Client: The target is the T6SS immunity protein Tdi1 C-terminal domain-containing protein from Streptococcus.

Target sequence: MFNSFLEFFGSENKGYVKRSEDIYLDFIMNYSKESFGSGLFRVVDSNNLESFKGLVQSCFSELSDDIRVIGFDWLGRIFVSSDTSDSKIYMCDAGSHEILEIPLGIKEFLNNEIPEYPDELFALDFYKEYISQGGISPSYDQCIGYKVPLFLGGLDDLSNIEQIDFDVFWTLMTQLW

Starting minibinder: LLARYRRNAGDEEPEYIAVVEEGDDVHWYYRIGDRNKRLTRAADGRQTVAKLAEFPPLPPLER

A model of the two together, with the target as the first chain:
Amino acid sequence: MFNSFLEFFGSENKGYVKRSEDIYLDFIMNYSKESFGSGLFRVVDSNNLESFKGLVQSCFSELSDDIRVIGFDWLGRIFVSSDTSDSKIYMCDAGSHEILEIPLGIKEFLNNEIPEYPDELFALDFYKEYISQGGISPSYDQCIGYKVPLFLGGLDDLSNIEQIDFDVFWTLMTQLW
Amino acid sequence: LLARYRRNAGDEEPEYIAVVEEGDDVHWYYRIGDRNKRLTRAADGRQTVAKLAEFPPLPPLER
């Protein structure tokens, strides 16, 4: 089901067993709380779906109440599927107060969009630089944020980043805007 | 990448007003639309945001 996604991350050893006819539930039930790319992209814990949805909606109140959280990246951006239509992915960026709308279903997002555009989605080259300079991969409960927000004049480089608790980051960014 | 994005709060750009050091704290005073705000970073890295009715006396920005 998710072969290209797993191959891109070198994660074929995580396996796959069909667990649901709903592709979203099938993905979550297989990979709940798994880390891909050593913290680049992390799948939401199935026990945390409502709390992550709450973070997204507190910052982006215009999003539908039936969005479904997929996961989050090393920079704390939360990826959600559109409602029952499964026609759109939203990359929700609290730090910039922006949503990137990707007109794809979950399967195409995971198997096609991620392998083809990893830098556009996750800032992969910046993450590689972070790790190469001794950066620590964020744990599930953490992300990397800017010490000084970019819109307040913070530099967009390694000198201006730090690990931060994920929920603290989203609460703070929501208050900034 | 097929993408479309939008800004919350009607695309108003933040206006950077001032940075003030006060003891061990650093304060960023800024405005978004009609909302006056202050970000504070303490020496230990703790951060807080305050909504202000008005700014305290601040030096003018050089622009």
């Amino acid at each position: 089901m998710f072969n290209s996604f797993l191959e891109f991350f070198g994660s074929e050893n995580k396996g796959y067993v069909k667990r649901s006819e709903d592709i979203y539930l099938d993905f979550i039930m297989n990979y709940s709380k798994e880390s891909f790319g050593s913290g680049l992209f992390r799948v939401v814990d199935s026990n945390n779906l409502e709390s992550f949805k709450g973070l997204v909606q507190s910052c982006f109140s215009e999003l539908s109440d039936d969005i479904r959280v997929i996961g989050f990246d090393w920079l704390g951006r939360i990826f959600v599927s559109s409602d029952t239509s499964d026609s759109k992915i939203y990359m929700c960026d609290a730090g910039s107060h922006e949503i990137l709308e990707i007109p794809l279903g979950i399967k195409e997002f995971l198997n096609n969009e991620i392998p083809e555009y990893p830098d556009e989605l996750f800032a992969l080259d910046f993450y590689k630089e972070y790790i190469s300079q001794g950066g620590i991969s964020p744990s599930y409960d953490q992300c990397i944020g800017y010490k000084v927000p970019l819109f307040l004049g913070g530099l967009d480089d390694l000198s201006n980043i730090e690990q931060i608790d994920f929920d603290v980051f989203w609460t703070l960014m929501t208050q900034l805007w | 990448l097929l993408a479309r994005y939008r800004r919350n709060a009607g695309d108003e750009e933040p206006e950077y007003i001032a940075v003030v050091e006060e003891g061990d704290d650093v304060h960023w005073y800024y405005r978004i639309g009609d909302r006056n705000k202050r970000l504070t970073r303490a020496a230990d890295g703790r951060q807080t945001v305050a909504k202000l009715a008005e700014f305290p006396p601040l030096p003018p920005l050089e622009r």

Consultant: All the structures and binding outcomes here come from computer prediction, not measurement.

Client: Is the binder's V49Y mutant likely to gain or lose affinity?

Consultant: Likely to lose it. V49, on the binder's fifth strand, rests against Q175 and L176 in a target helix. With tyrosine there is no reliable pose, perhaps because the ring is too bulky for a spot that suits valine. The starting design stays as our template, the best so far.

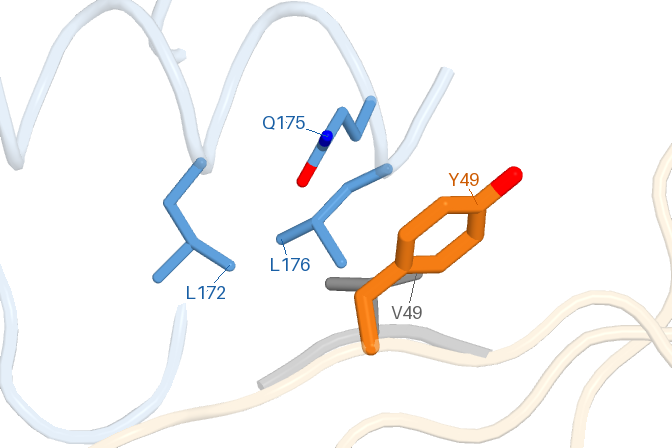
V49Y beside target L172, Q175 and L176, with the old side chain gray, the new one orange and target residues blue. Dashes in these pictures mark polar contacts in a single prediction; some don't hold up in repeat predictions, and the text doesn't count them.

Client: What does R35E do to the interaction?

Consultant: It loosens it sharply, in the prediction. R35, on the fourth strand, hydrogen bonds to the backbone of the target's W177. Glutamate cannot donate that bond, which may be why the mutant finds no convincing position.

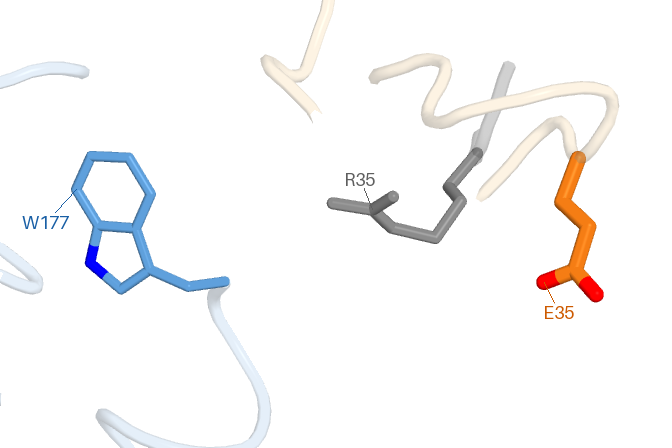
R35E near target W177.

Client: What would you expect from R4K with L39N?

Consultant: Expect much weaker binding, with no dependable pose. Binder loop residue R4 only grazes target L100 and E101, whereas L39, on the fourth strand, sits against target P149, L152 and L176. Polar asparagine on that greasy patch is my suspect, though the swaps aren't separated.

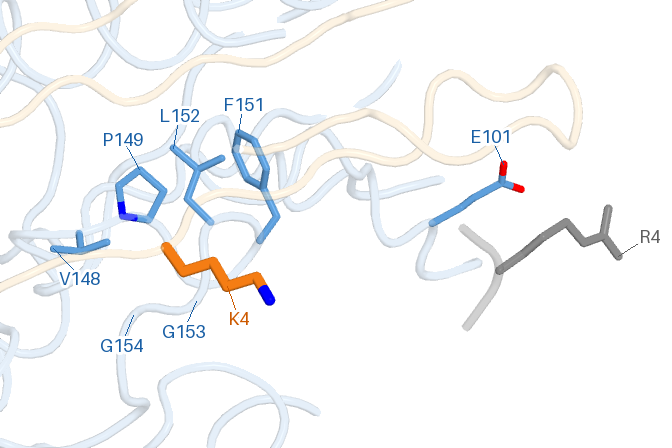
R4K, with target residues including E101, F151 and L152.

Client: Does L39P weaken or strengthen binding?

Consultant: The model says it weakens it greatly, leaving the placement uncertain. Proline lacks leucine's reach toward target P149, L152 and L176, and its missing backbone NH could disrupt the strand.

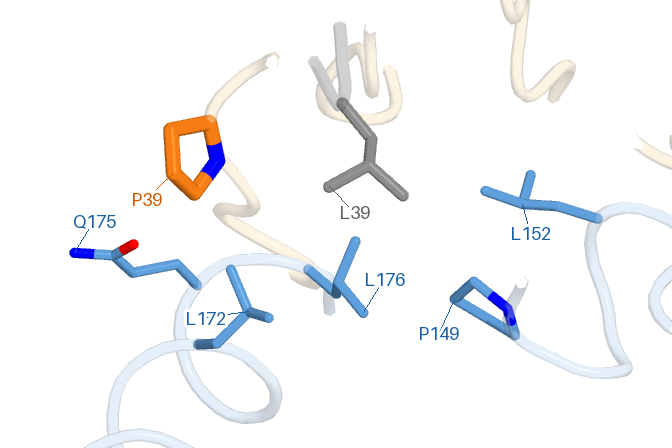
L39P among target P149, L152 and L176.

Client: Would I32A gain or lose affinity?

Consultant: It would probably lose affinity. I32, on the third strand, leans on the target's W177. Alanine offers that large ring little surface, a plausible reason why no firm pose emerges.

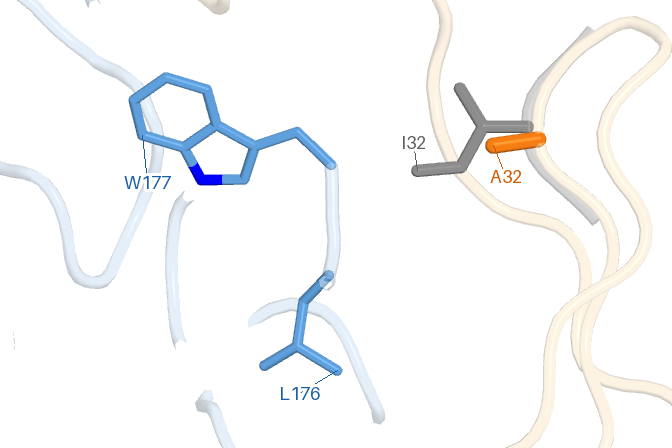
I32A beside target L176 and W177.

Client: Tell me what Y30F does to the interaction.

Consultant: It is predicted to tighten it, so this mutant becomes the template. The third-strand ring still meets target F151, L152 and L176, but gives up its hydrogen bond to L176's backbone. A purely nonpolar ring may suit that patch better. Elsewhere, binder Y5 and R7 gain backbone hydrogen bonds with target E101 and I99, and binder R6 contacts target E98, while binder L39 loses touch with target L152.

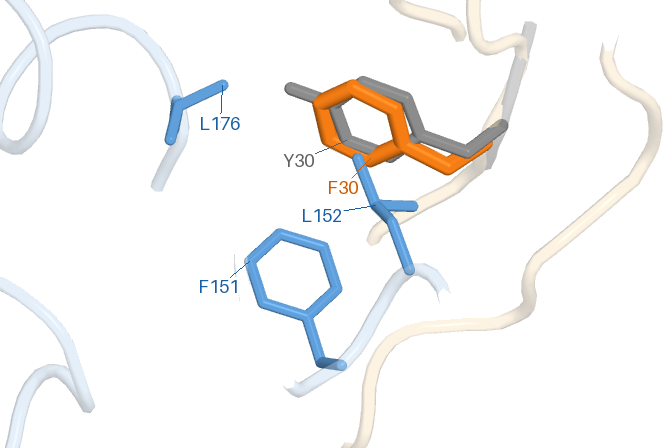
Y30F against target F151, L152 and L176.

Client: What should I expect from G10S?

Consultant: Weaker binding, most likely. This loop glycine has no consistent target contact, and serine merely brushes the target's H97. Binder D11 loses its hydrogen bond to H97, so the cost may lie in how the loop sits on this template.

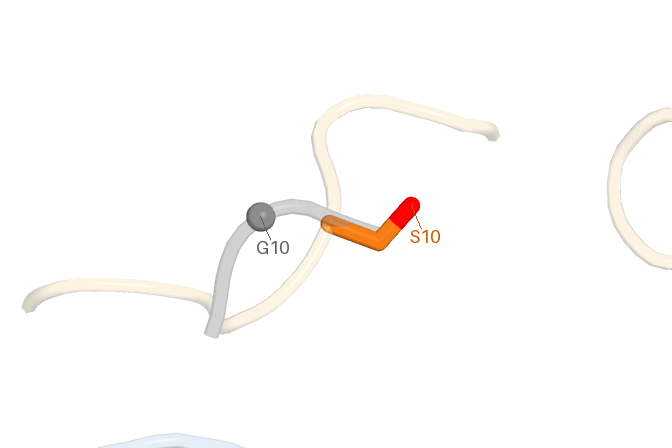
G10S, with no target residue close enough to draw.

Client: Does A3G weaken or strengthen binding?

Consultant: It weakens predicted binding severely, and the pose becomes doubtful. A3, in the binder's opening loop, hardly reaches the target's P103, so contacts don't explain this. Glycine may make the segment too flexible.

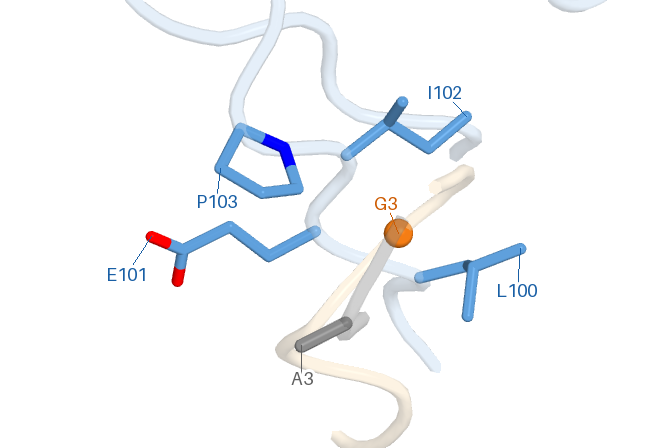
A3G near target L100, E101, I102 and P103.

Client: Is V49S likely to gain or lose affinity?

Consultant: Likely to lose a great deal, with no trustworthy pose. Small, polar serine would cover target Q175 and L176 poorly. Taken with the tyrosine mutant, this suggests the position prefers a compact hydrophobic side chain.

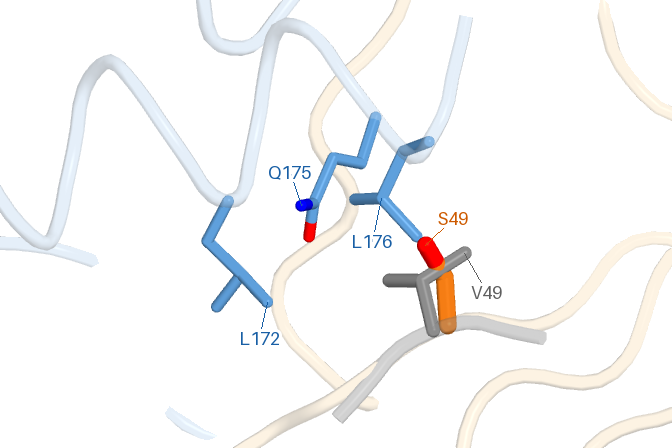
V49S beside target L172, Q175 and L176.

Client: What does R6M do to the interaction?

Consultant: It loosens the modelled interaction markedly. In this template R6, on the first strand, lies against the target's E98 and forms a salt bridge with it. Methionine keeps much of the length but has no charge, which may explain why the binder no longer settles.

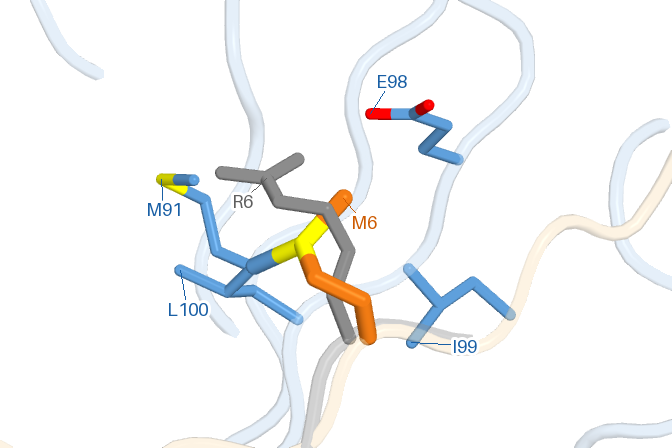
R6M near target E98, I99 and L100.

Client: What would you expect from R6F plus T48W?

Consultant: Expect far weaker binding, again without a clear pose. Phenylalanine also forfeits the salt bridge to target E98, while T48, on the fifth strand, only skims target L172. The result fits the methionine mutant, but the bulky tryptophan could contribute.

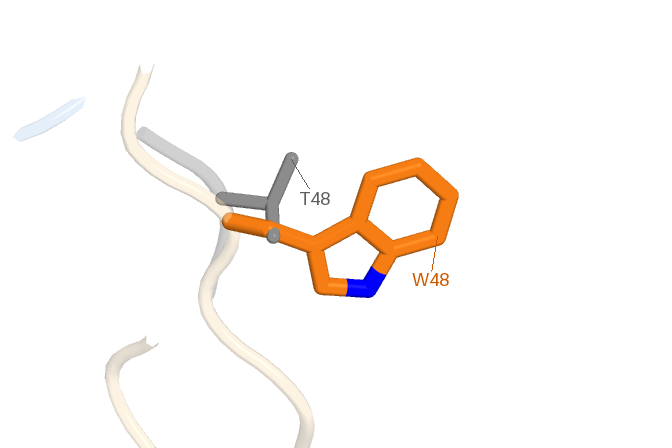
T48W, with no target residue near enough to show.

Client: Does W28Y weaken or strengthen binding?

Consultant: Weakens, according to the prediction. Both rings, on the third strand, contact target V148 and L152, so the partners alone don't account for it. Tryptophan's broader face may cover them better.

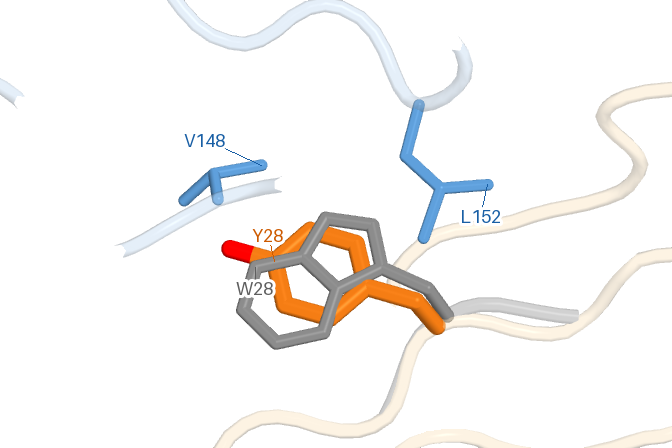
W28Y against target V148 and L152.

Client: Assess A9D together with R41M: a gain or a loss?

Consultant: A large predicted loss, with no credible pose. A9, on the first strand, nestles against target F60 and H97, where aspartate could be hard to accommodate. R41, on the fourth, contacts target K147, hydrogen bonds to its backbone and forms a salt bridge with target E162. Methionine can make neither polar link. Either swap could be responsible.

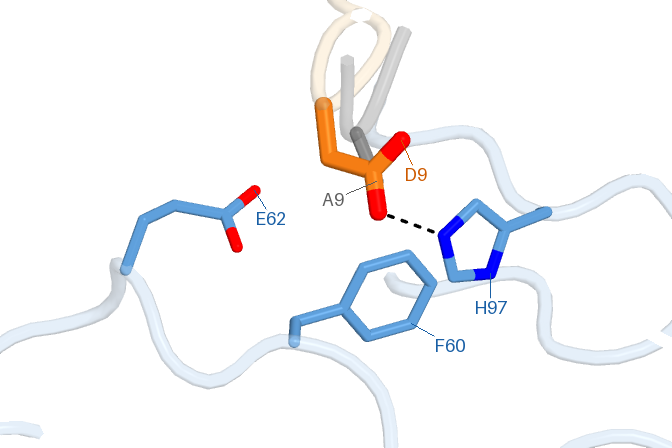
A9D near target F60, E62 and H97.

Client: What do F30Y and K37R together do to the interaction?

Consultant: They are computed to loosen it considerably, and the pose is unresolved. F30Y restores the hydroxyl beside target F151, L152 and L176, undoing the earlier gain. K37, on the fourth strand, hydrogen bonds to the backbone of target Q175 and L176, and arginine's wider tip may fit poorly there. Its share isn't isolated.

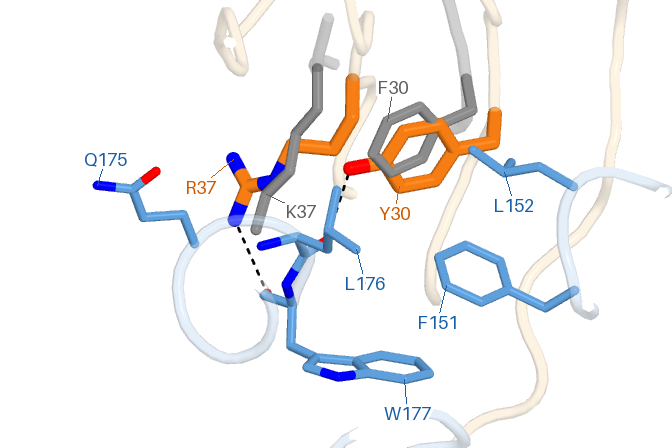
F30Y and K37R with target F151, L152, Q175, L176 and W177.

Client: What should I expect from R4L with R7Y?

Consultant: Probably weaker binding. In this template R4 touches target L100 and I102 and forms a salt bridge with target E113; leucine keeps only L100. Y7, on the first strand, retains the backbone bond to target I99 and adds packing there. Binder L2 gains a backbone hydrogen bond to E113, while binder D11 loses its bond to target H97. The lost polar links may outweigh the gains, but I can't single out either swap.

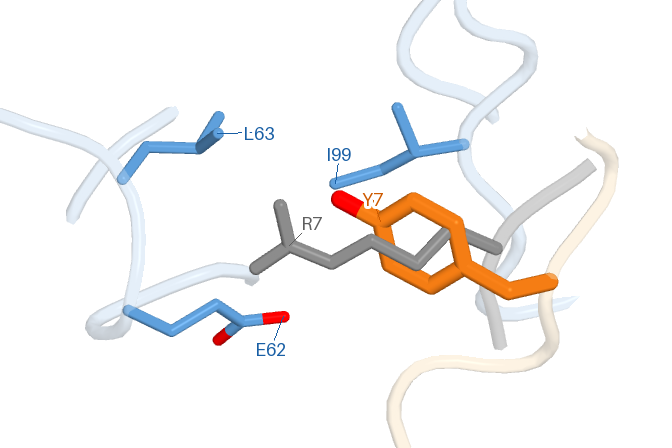
R7Y near target E62, L63 and I99.

Client: Do Y16L and L39F together weaken or strengthen binding?

Consultant: They strengthen predicted binding, and both enter the template. L16, on the second strand, keeps tyrosine's contact with target L152. F39 holds target P149 and L176 and regains L152, so a larger hydrophobe may fill that patch better, though the credit belongs to the pair. Binder R7 takes over the salt bridge to target E98 as R6 lets go, and binder Y5 trades its backbone bond with target E101 for packing on target L100.

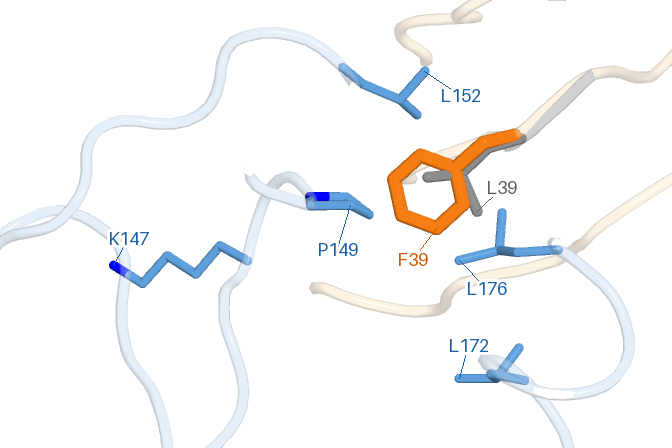
L39F among target P149, L152, L172 and L176.

Client: On this template, is G10S likely to gain or lose affinity?

Consultant: Likely to gain, and it is carried forward. The pose shifts, and serine rests on the target's W177, where glycine had no lasting contact. Binder R4 gains a salt bridge to target E113, and binder Y5 hydrogen bonds to E113 and reaches target I102. Binder D11 again loses its bond to target H97, but the new contacts seem to compensate. The same swap hurt earlier, so its effect apparently depends on the surrounding design.

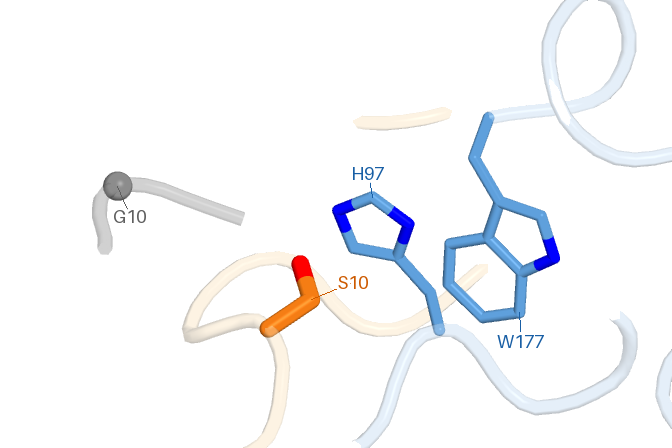
G10S with target H97 and W177, the old binder overlaid on the new pose.

Client: What does Y5F do to the interaction?

Consultant: It loosens it, in the model. Y5, in the opening loop, lies against target L100, I102, E113 and L121 and hydrogen bonds to E113. F5 instead makes only a backbone bond to target E101. Binder R6 loses its packing and backbone bond with E101, and binder N8 its backbone bond with target I99, although binder A9 picks up target F60 and H97. The hydroxyl seems to hold this segment in register.

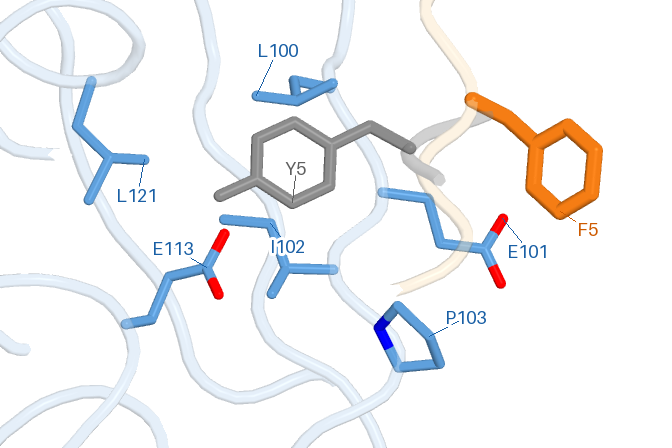
Y5F near target L100, I102, E113 and L121.

Client: What would you expect from Y5E?

Consultant: Expect weaker binding. Glutamate also exchanges tyrosine's contacts for a backbone bond to target E101, and brings a like charge close to it. Binder R6 and N8 lose the same contacts as with phenylalanine, while A9 gains target F60. Losing tyrosine's anchoring is the likely common cause.

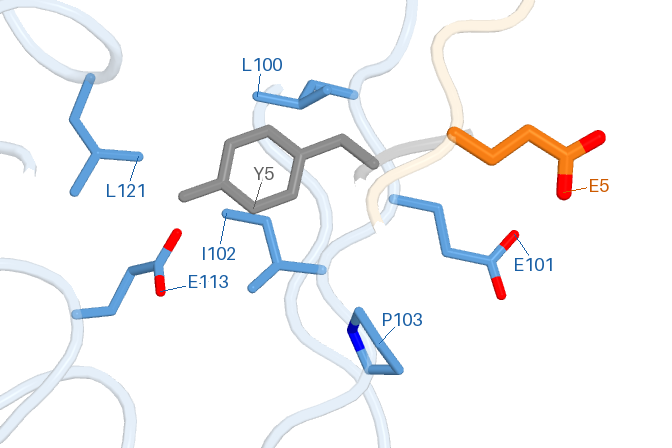
Y5E near target L100, E101, I102 and E113.

Client: Which design is best overall?

Consultant: The one carrying G10S, Y16L, Y30F and L39F. It is predicted to bind far better than the start, with a confidently modelled interface.

Final sequence: LLARYRRNASDEEPELIAVVEEGDDVHWYFRIGDRNKRFTRAADGRQTVAKLAEFPPLPPLER

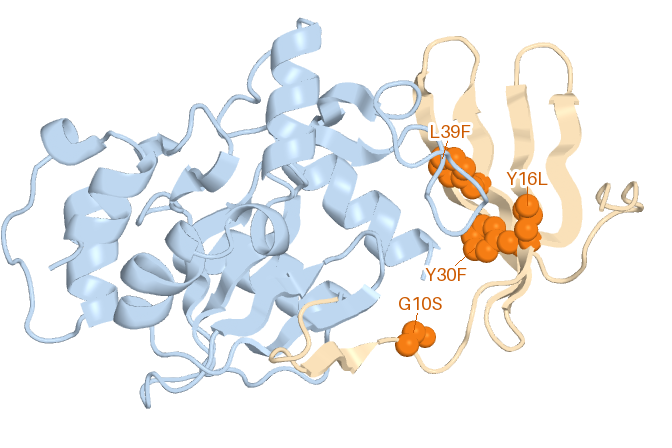
The final complex, with the target pale blue, the binder pale orange and the changed side chains as orange spheres.

Client: What does this target want from a binder?

Consultant: The predictions favor hydrophobic cover over the target's V148, P149, F151, L152, L176 and W177. The binder supplies it with tryptophan at 28, phenylalanine at 30, isoleucine at 32 and compact valine at 49, plus L16 and F39, which were favored as a pair. Around that patch, binder R35, K37 and R41 donate hydrogen bonds to the target's backbone, and R41 pairs with target E162.

They also favor a second anchor, where binder R6 and N8 bond backbone to backbone with target E101 and I99. It calls for tyrosine at binder position 5, with both ring and hydroxyl, and arginines near the target's E98 and E113, here R7 and R4. Serine at 10 helps only in the later template.

The predictions argue against shrinking the binder's W28 or I32, putting serine or tyrosine at 49, proline at 39 or glycine at 3, and placing glutamate at 5 or 35.